# Fitting an antibody to the charged tail of PasT

How does an antibody grip a surface where opposite charges sit side by side? The site on PasT (RatA), the ribosome association toxin of the RatAB toxin-antitoxin module, mixes arginines, glutamates and hydrophobic residues where a helix runs into the C-terminal loop.

Target sequence: MSSISRQAVVPYTPQEMFDLVNDVESYPRFLPGCRSAAVLERGDDEVKASVELAKGAVRKSFTTRNRLQRHKMIEMRLVEGPFRQLEGFWRFDALEDGRTRVALDLDFEFSSRLVRAVVGPVFHQVANSLVEAFVRRAREVYGVR

Starting antibody Fv: VH: QVQLTESGPGLVAPSQSLSITCTVSGFSLTDYGVHWVRQPPGKGLEWLVVIYVPGNTDYNSALKSRLSISKDNSKSQVFLKMNSLQTDDTAMYYCARGTDMAYWGQGTTLTVSS VL: DIELTQSPATLSVTPGDSVSLSCRASQSVSKELHWYQQKSHESPRLLIKYANELASGIPSRFSGSGSGTDFTLSINSVETEDFGMYFCQQGHSAPLTFGGGTKLEIK

Predicted starting complex, target first:
């Protein structure tokens, strides 16, 4: 069982940051190691999404079911992929000074030692850089603040 | 293939207005902001203005009273206007994509002369 | 406005030499510092983004370092195509600003 926990305080609103993270189809444009991404099903408060990670010859996809509390949080649970388990949690907390705390918590376990050896490096690289990648994306989309 | 192309009048008289257009391809103005930067002959680069994805803007503080920027997402065009031109506004004018300005147009020359 | 001061103004070298170019910010820009090359009659070309990340398509002889106020662009074994102007740019605070440039010329 592995865990990743990252956060940043940003000068964007919870809505702005939530909207970036929830726009899964945009991920290949700016996330290193993300080759493709698709929304498979979309409901009012739920999104089923697939993400393909690639580095060199390694290409692996996984699918999550994301439950939404709009502008506050996104809960991600594994549907299919090279994991025994994967769950994640985005939070978007408004601060009193008008900034937002963006936090990501991931808990995961790969399906085997072989899968961990092959997929682990690219997954760890992408996962550890996610919050920073979205902060840079926010600056690109919404501007320097 | 990302491309930006500037087009403008080339020669304009003092006190008149500049209007130049940046036409983009290979990306959407709904995904990236576009900046304007100028370079007087033989001199350095001066950042002018940006329009971001939702349409909000930041301006060079010294030039803010004379500049405006707008865009048409469906035409893939960004429009720069500068009023009250003087001879020291003579420069190459570039548009560039993104805050890290990874992609630049070839530039269009503006000469302000009587 | 954040002022960027580049030094030296001109650097004369022989191909094969290794060089370092300096950019100093008047206040912290964190890692929001980018480096560009501009050759005569050409548009600027991004070399380094976020202080130390090599831009797509740029040779590995280019590297960047620094954070806060002091930044360095390094060229290991200068090649003839490397001669030209080099600018730093901060993306930390509006208005965005460029340094005055360093000219890299053949000795």
């Amino acid at each position: 069982m592995s865990s990743i926990s990252r956060q940043a305080v940003v000068p964007y609103t919870p809505q702005e940051m939530f909207d970036l993270v929830n726009d899964v189809e945009s991920y290949p444009r700016f996330l290193p190691g993300c080759r493709s991404a698709a929304v498979l099903e979309r409901g009012d408060d739920e999104v089923k999404a697939s993400v393909e990670l690639a580095k060199g010859a390694v290409r692996k996809s996984f699918t999550t079911r994301n439950r939404l509390q709009r502008h506050k949080m996104i809960e991600m649970r594994l549907v299919e992929g090279p994991f025994r388990q994967l769950e994640g949690f985005w939070r978007f907390d408004a601060l009193e000074d008008g900034r937002t705390r963006v936090a990501l918590d991931l808990d995961f376990e790969f399906s085997s030692r072989l899968v961990r050896a092959v997929v682990g490096p690219v997954f760890h690289q992408v996962a550890n850089s996610l919050v920073e990648a979205f902060v840079r994306r926010a600056r690109e989309v919404y501007g320097v603040r | 293939q990302v491309q930006l192309t500037e087009s403008g009048p080339g020669l304009v008289a003092p006190s008149q207005s500049l209007s130049i257009t940046c036409t983009v391809s290979g990306f959407s103005l709904t995904d990236y902001g576009v900046h304007w930067v100028r370079q007087p002959p033989g001199k350095g680069l001066e950042w002018l203005v940006v329009i971001y994805v939702p349409g909000n803007t930041d301006y060079n503080s010294a030039l803010k009273s004379r500049l405006s920027i707008s865009k048409d997402n469906s035409k893939s065009q960004v429009f720069l206007k500068m009023n009250s031109l003087q001879t020291d506004d003579t420069a190459m004018y570039y548009c560039a994509r993104g805050t890290d300005m990874a992609y630049w147009g070839q530039g269009t020359t503006l000469t302000v002369s009587s | 406005d954040i002022e960027l001061t580049q030094s030296p103004a001109t650097l004369s070298v022989t191909p094969g030499d290794s060089v370092s170019l300096s950019c100093r910010a008047s206040q912290s820009v964190s890692k929001e510092l980018h480096w560009y090359q501009q050759k005569s009659h050409e548009s600027p070309r991004l070399l380094i983004k976020y202080a130390n990340e090599l831009a797509s398509g740029i040779p590995s002889r280019f590297s960047g370092s620094g954070s806060g106020t002091d930044f360095t662009l390094s060229i290991n074994s200068v090649e003839t195509e490397d001669f030209g102007m080099y600018f730093c740019q901060q993306g930390h605070s509006a208005p965005l600003t460029f340094g005055g440039g360093t000219k890299l010329e053949i000795k």

All structures and binding verdicts here come from prediction, not measurement. H: and L: mark the antibody's heavy and light chains, each numbered sequentially, and unprefixed residues are the target's. Each candidate is compared with the working design, the best so far.

## H:V53N

Problem: H:V53, in CDR-H2, rests against V141 and shares a backbone hydrogen bond with it. Would H:V53N make the binder better?

Solution: Probably not; it looks far worse. No reliable pose emerges. A polar amide likely suits this hydrophobic contact poorly.

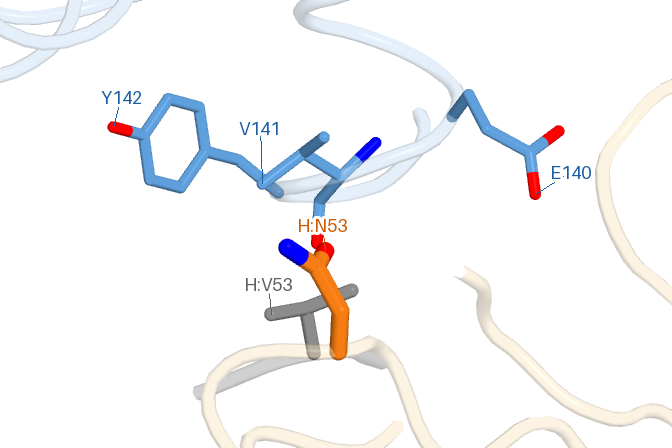
H:V53N laid onto the earlier pose near E140, V141 and Y142, with the old side chain gray, the new one orange and target residues blue. Only one of the repeated predictions is pictured each time, with dashes for its possible hydrogen bonds; the text goes by what most predictions agree on, which may be fewer bonds.

## H:Y52T and L:H92Y

Problem: H:Y52, in CDR-H2, lies against Y142 and G143, while L:H92, in CDR-L3, grazes R139 and V144. Would H:Y52T with L:H92Y disrupt binding?

Solution: No, predicted binding looks undisturbed, and the working design stays. The threonine still meets Y142, and the new tyrosine only brushes V144. H:P54 and H:N56 lose their Y142 contacts. One mutation could be offsetting the other.

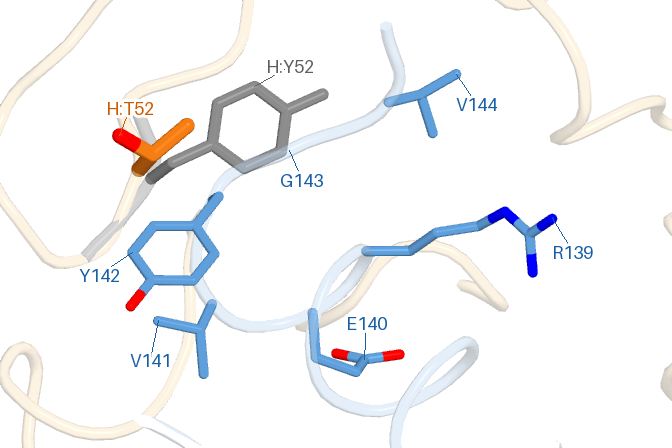
H:Y52T beside target residues R139 through V144.

## H:Y32H and L:Y50Q

Problem: H:Y32, in CDR-H1, leans on E140, and L:Y50, in CDR-L2, on R136. Which way does binding move with H:Y32H and L:Y50Q?

Solution: Sharply downward, the prediction says. The complex cannot be placed with confidence. Smaller polar groups may cover these long side chains poorly, but neither mutation can be blamed individually.

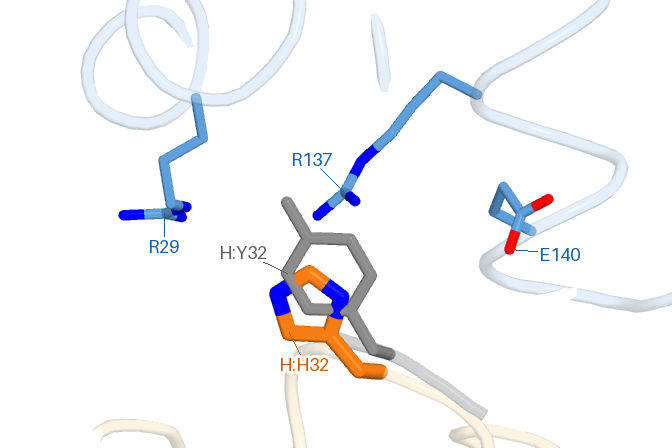
H:Y32H with R29, R137 and E140.

## H:Y52S

Problem: Suppose someone swaps in H:Y52S, replacing the ring against Y142 and G143. Is that an upgrade?

Solution: No, a large predicted downgrade. The binding mode becomes uncertain. Serine may offer too little surface; the tolerated threonine has an extra methyl group, though it also comes with a second mutation.

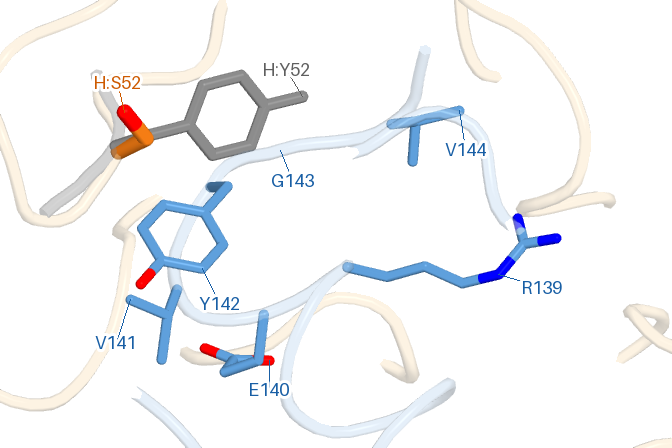
H:Y52S beside target residues R139 through V144.

## H:D58V

Problem: H:D58, in CDR-H2, only skims V144. Does H:D58V hurt binding?

Solution: Yes, it is predicted to hurt badly. No dependable pose results. So faint a contact does not explain the loss.

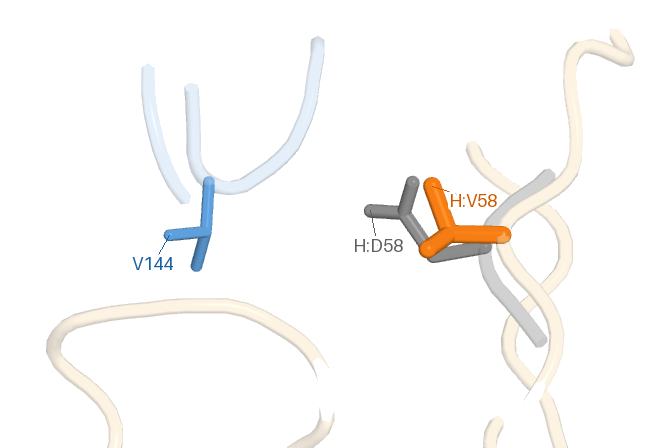
H:D58V laid onto the earlier pose near V144.

## H:Y52R

Problem: H:Y52R puts a long cation in place of the ring against Y142 and G143. Would it make the binder better?

Solution: Probably not; it looks much worse. The antibody finds no convincing placement. Positive charge may be unwelcome near this arginine-rich tail.

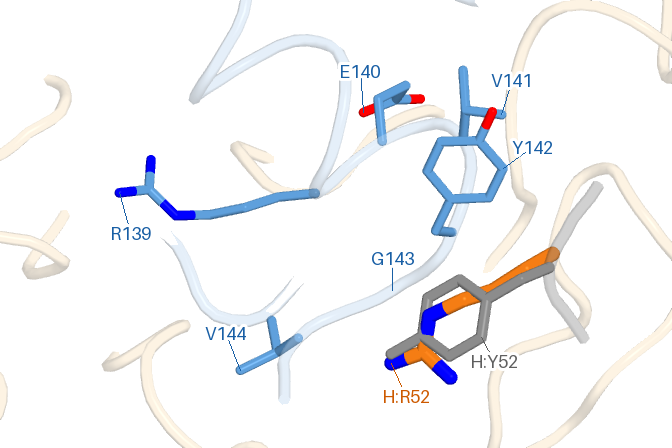
H:Y52R beside target residues R139 through V144.

## H:Y52K

Problem: H:Y52K replaces the same ring at Y142 and G143 with a flexible chain ending in an amine. Would it disrupt binding?

Solution: Yes, modelled binding is severely disrupted. The pose is again unresolved. Like arginine, lysine probably trades useful packing for an ill-placed charge.

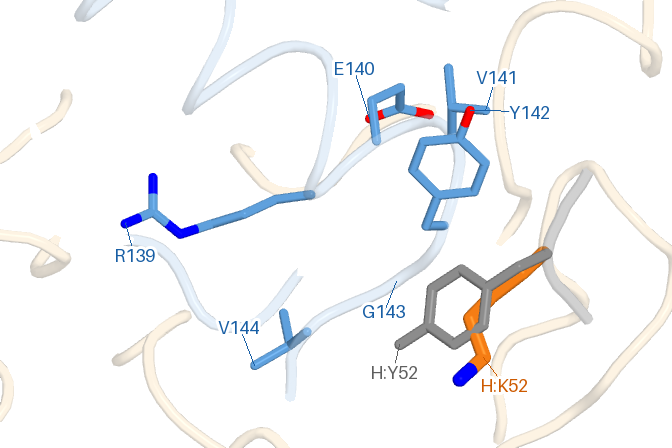
H:Y52K beside target residues R139 through V144.

## L:A94Y

Problem: L:A94, in CDR-L3, makes glancing contact with V144. In which direction does L:A94Y move binding?

Solution: Downward: predicted binding deteriorates greatly. There is no trustworthy pose to inspect, but the large ring may crowd the target's tail.

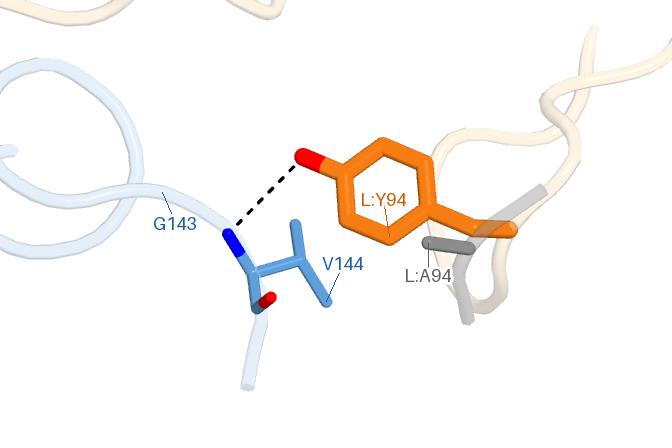
L:A94Y with G143 and V144.

## H:V53I

Problem: Suppose someone swaps in H:V53I, adding one carbon to the valine that contacts V141. Is that an upgrade?

Solution: No, a steep predicted downgrade. No pose is well supported. With asparagine also failing, this spot seems to need valine's shape as well as its hydrophobicity.

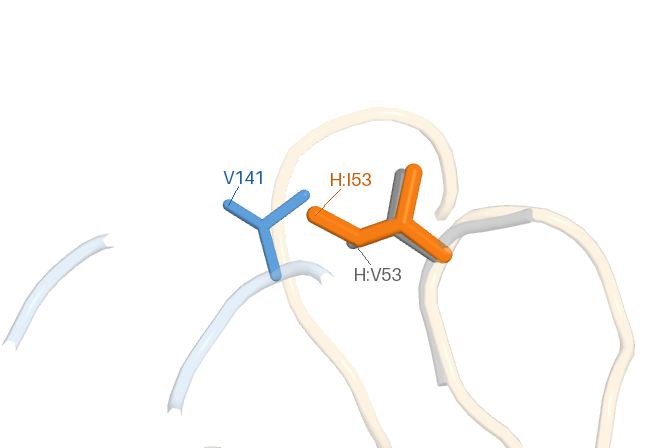
H:V53I laid onto the earlier pose near V141.

## L:G91D

Problem: L:G91, in CDR-L3, is in marginal contact with R139 and V144. Does L:G91D hurt binding?

Solution: No, it is predicted to help, and this candidate becomes the working design. L:D91 forms a salt bridge with R139 and hydrogen-bonds to it through its own backbone. The gain likely comes from giving this arginine a second acidic partner alongside L:E32.

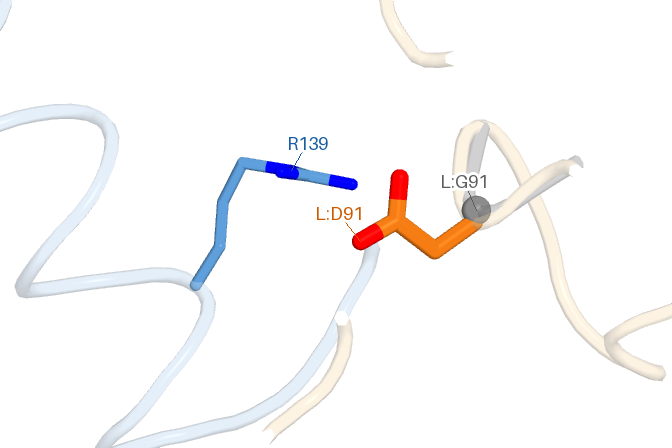
L:G91D with R139.

## L:H92D

Problem: Next door, L:H92 now brushes R139, V144 and R145. Would L:H92D make the binder better?

Solution: Probably not; it looks far worse. The predicted complex is unreliable. Tyrosine is tolerated here in an earlier pairing, so the position may prefer a ring, or another carboxylate may repel L:D91.

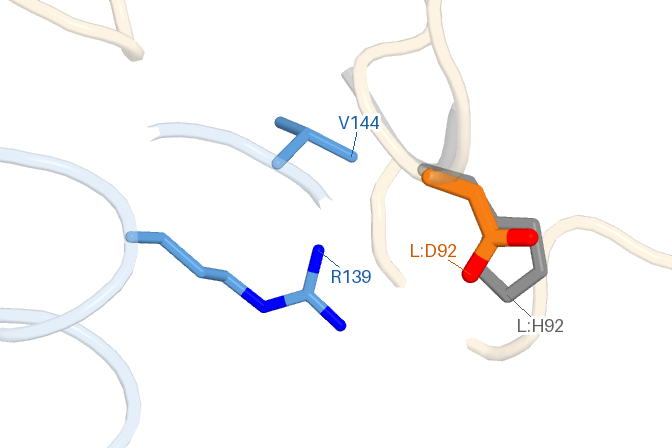
L:H92D with R139 and V144.

## H:P54K and H:T99L

Problem: H:P54, in CDR-H2, sits against Y142, and H:T99, in CDR-H3, now only grazes R139, E140 and V144. Would H:P54K with H:T99L disrupt binding?

Solution: No, the pair enhances predicted binding, and both are carried forward. H:K54 contacts V141 and Y142 and takes over H:V53's backbone hydrogen bond to V141. Unlike proline, lysine has a backbone NH to donate. H:L99 nestles against R139 and V144, and its backbone bonds to E140.

Elsewhere, H:G33 gains a backbone bond to E140, H:Y52 trades its Y142 contact for a bond to the V144 backbone, and H:D100 no longer crowds the like-charged E140. Fuller packing and less repulsion plausibly help, but neither mutation can take sole credit.

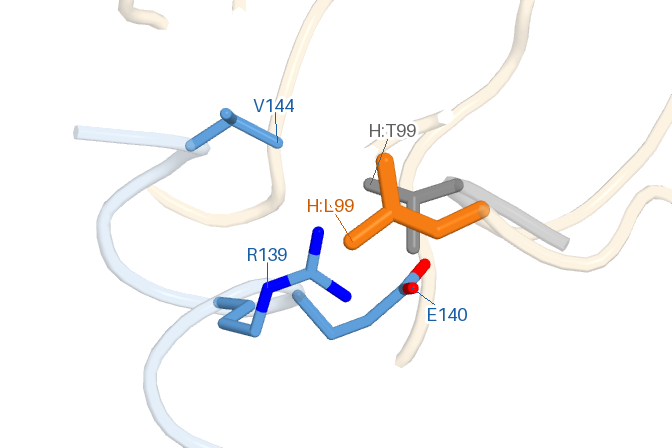
H:T99L with R139, E140 and V144.

## H:D58N

Problem: H:D58 still only skims V144. Which way does binding move with H:D58N, which keeps the shape but drops the charge?

Solution: Far downward, by prediction. The asparagine skims V144 too. H:Y52, H:V53 and H:L99 gain contacts with E140 while H:Y32 loses its own. H:N56 loses its bond to the Y142 backbone, and H:L99 leaves R139. Both replacements for H:D58 remove its charge, which may matter indirectly, perhaps by organizing the loop.

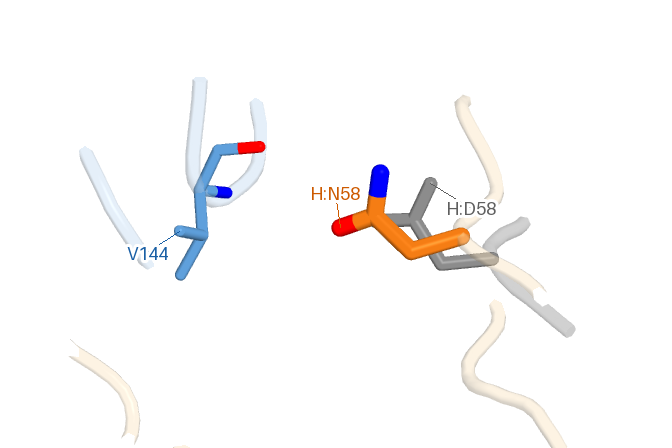
H:D58N with V144.

## H:G33P

Problem: H:G33, in CDR-H1, hydrogen-bonds to E140 through its backbone. Suppose someone swaps in H:G33P. Is that an upgrade?

Solution: Yes, a predicted upgrade, and it joins the working design. Proline gives up the hydrogen bond but presses its ring against E140. H:Y52 and H:V53 also close on E140, H:V53 adding a backbone-to-backbone bond, while H:Y32 lets go. Similar shifts accompany H:D58N, so the benefit may lie in proline's own packing and rigidity.

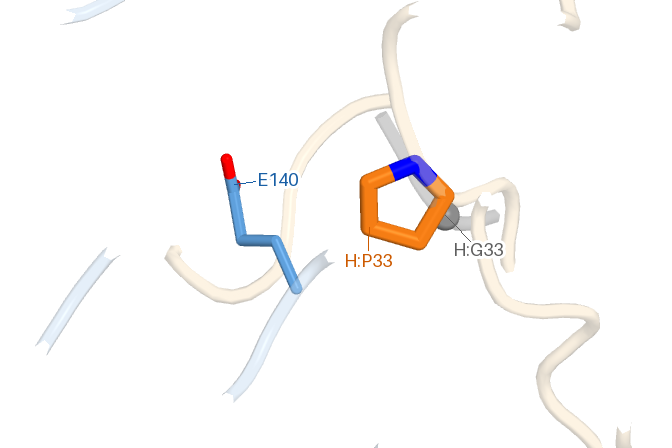
H:G33P with E140.

## H:Y52D and L:A94S

Problem: H:Y52 now lies against E140 and G143 and bonds to the V144 backbone, while L:A94 grazes V144. Does H:Y52D with L:A94S hurt binding?

Solution: Yes, the predicted damage is large. No credible pose remains. Aspartate would remove the ring and put an acid beside E140, a plausible cause, though the serine may contribute.

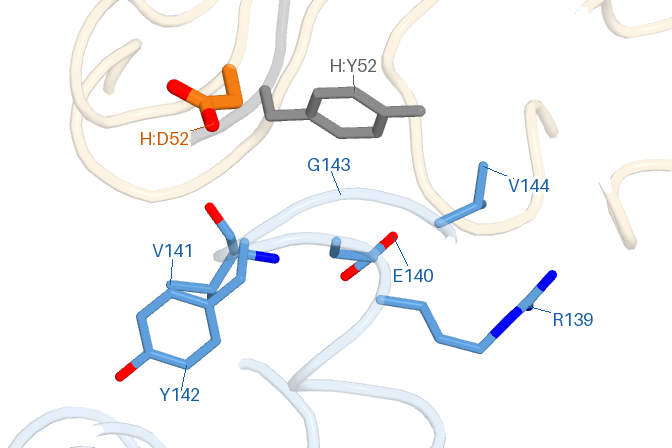
H:Y52D laid onto the earlier pose near target residues R139 through V144.

## What this target wants

The best design carries L:G91D, H:P54K, H:T99L and H:G33P. It is predicted to bind far better than the start, with a confidently modelled interface.

Final sequence: VH: QVQLTESGPGLVAPSQSLSITCTVSGFSLTDYPVHWVRQPPGKGLEWLVVIYVKGNTDYNSALKSRLSISKDNSKSQVFLKMNSLQTDDTAMYYCARGLDMAYWGQGTTLTVSS VL: DIELTQSPATLSVTPGDSVSLSCRASQSVSKELHWYQQKSHESPRLLIKYANELASGIPSRFSGSGSGTDFTLSINSVETEDFGMYFCQQDHSAPLTFGGGTKLEIK

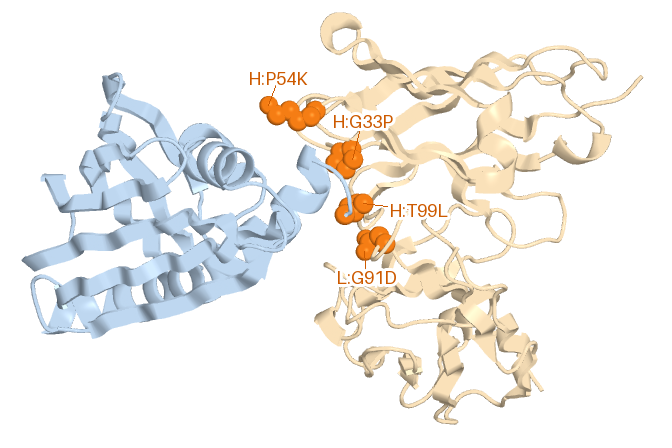
The whole final complex, with the target pale blue, the binder pale orange and side chains that differ from the start as orange spheres.

The predictions favor acids placed directly against the target's arginines: L:E32 and L:D91 at R139, L:E53 at R136, and H:D31 at R29. L:Y50 supports them, lying against R136 and hydrogen-bonding to R139.

From E140 to V144, they favor close packing and backbone hydrogen bonds. Proline at H:33, tyrosine at H:52, valine at H:53 and leucine at H:99 surround E140. Lysine at H:54, adopted together with that leucine, meets V141 and Y142.

They disfavor serine or a charge at H:52, even a slightly larger residue at H:53, tyrosine at L:94, aspartate at L:92, and replacing H:Y32 and L:Y50 together with smaller polar residues. They also favor keeping H:D58, which shows that a faint contact does not make a position free to change.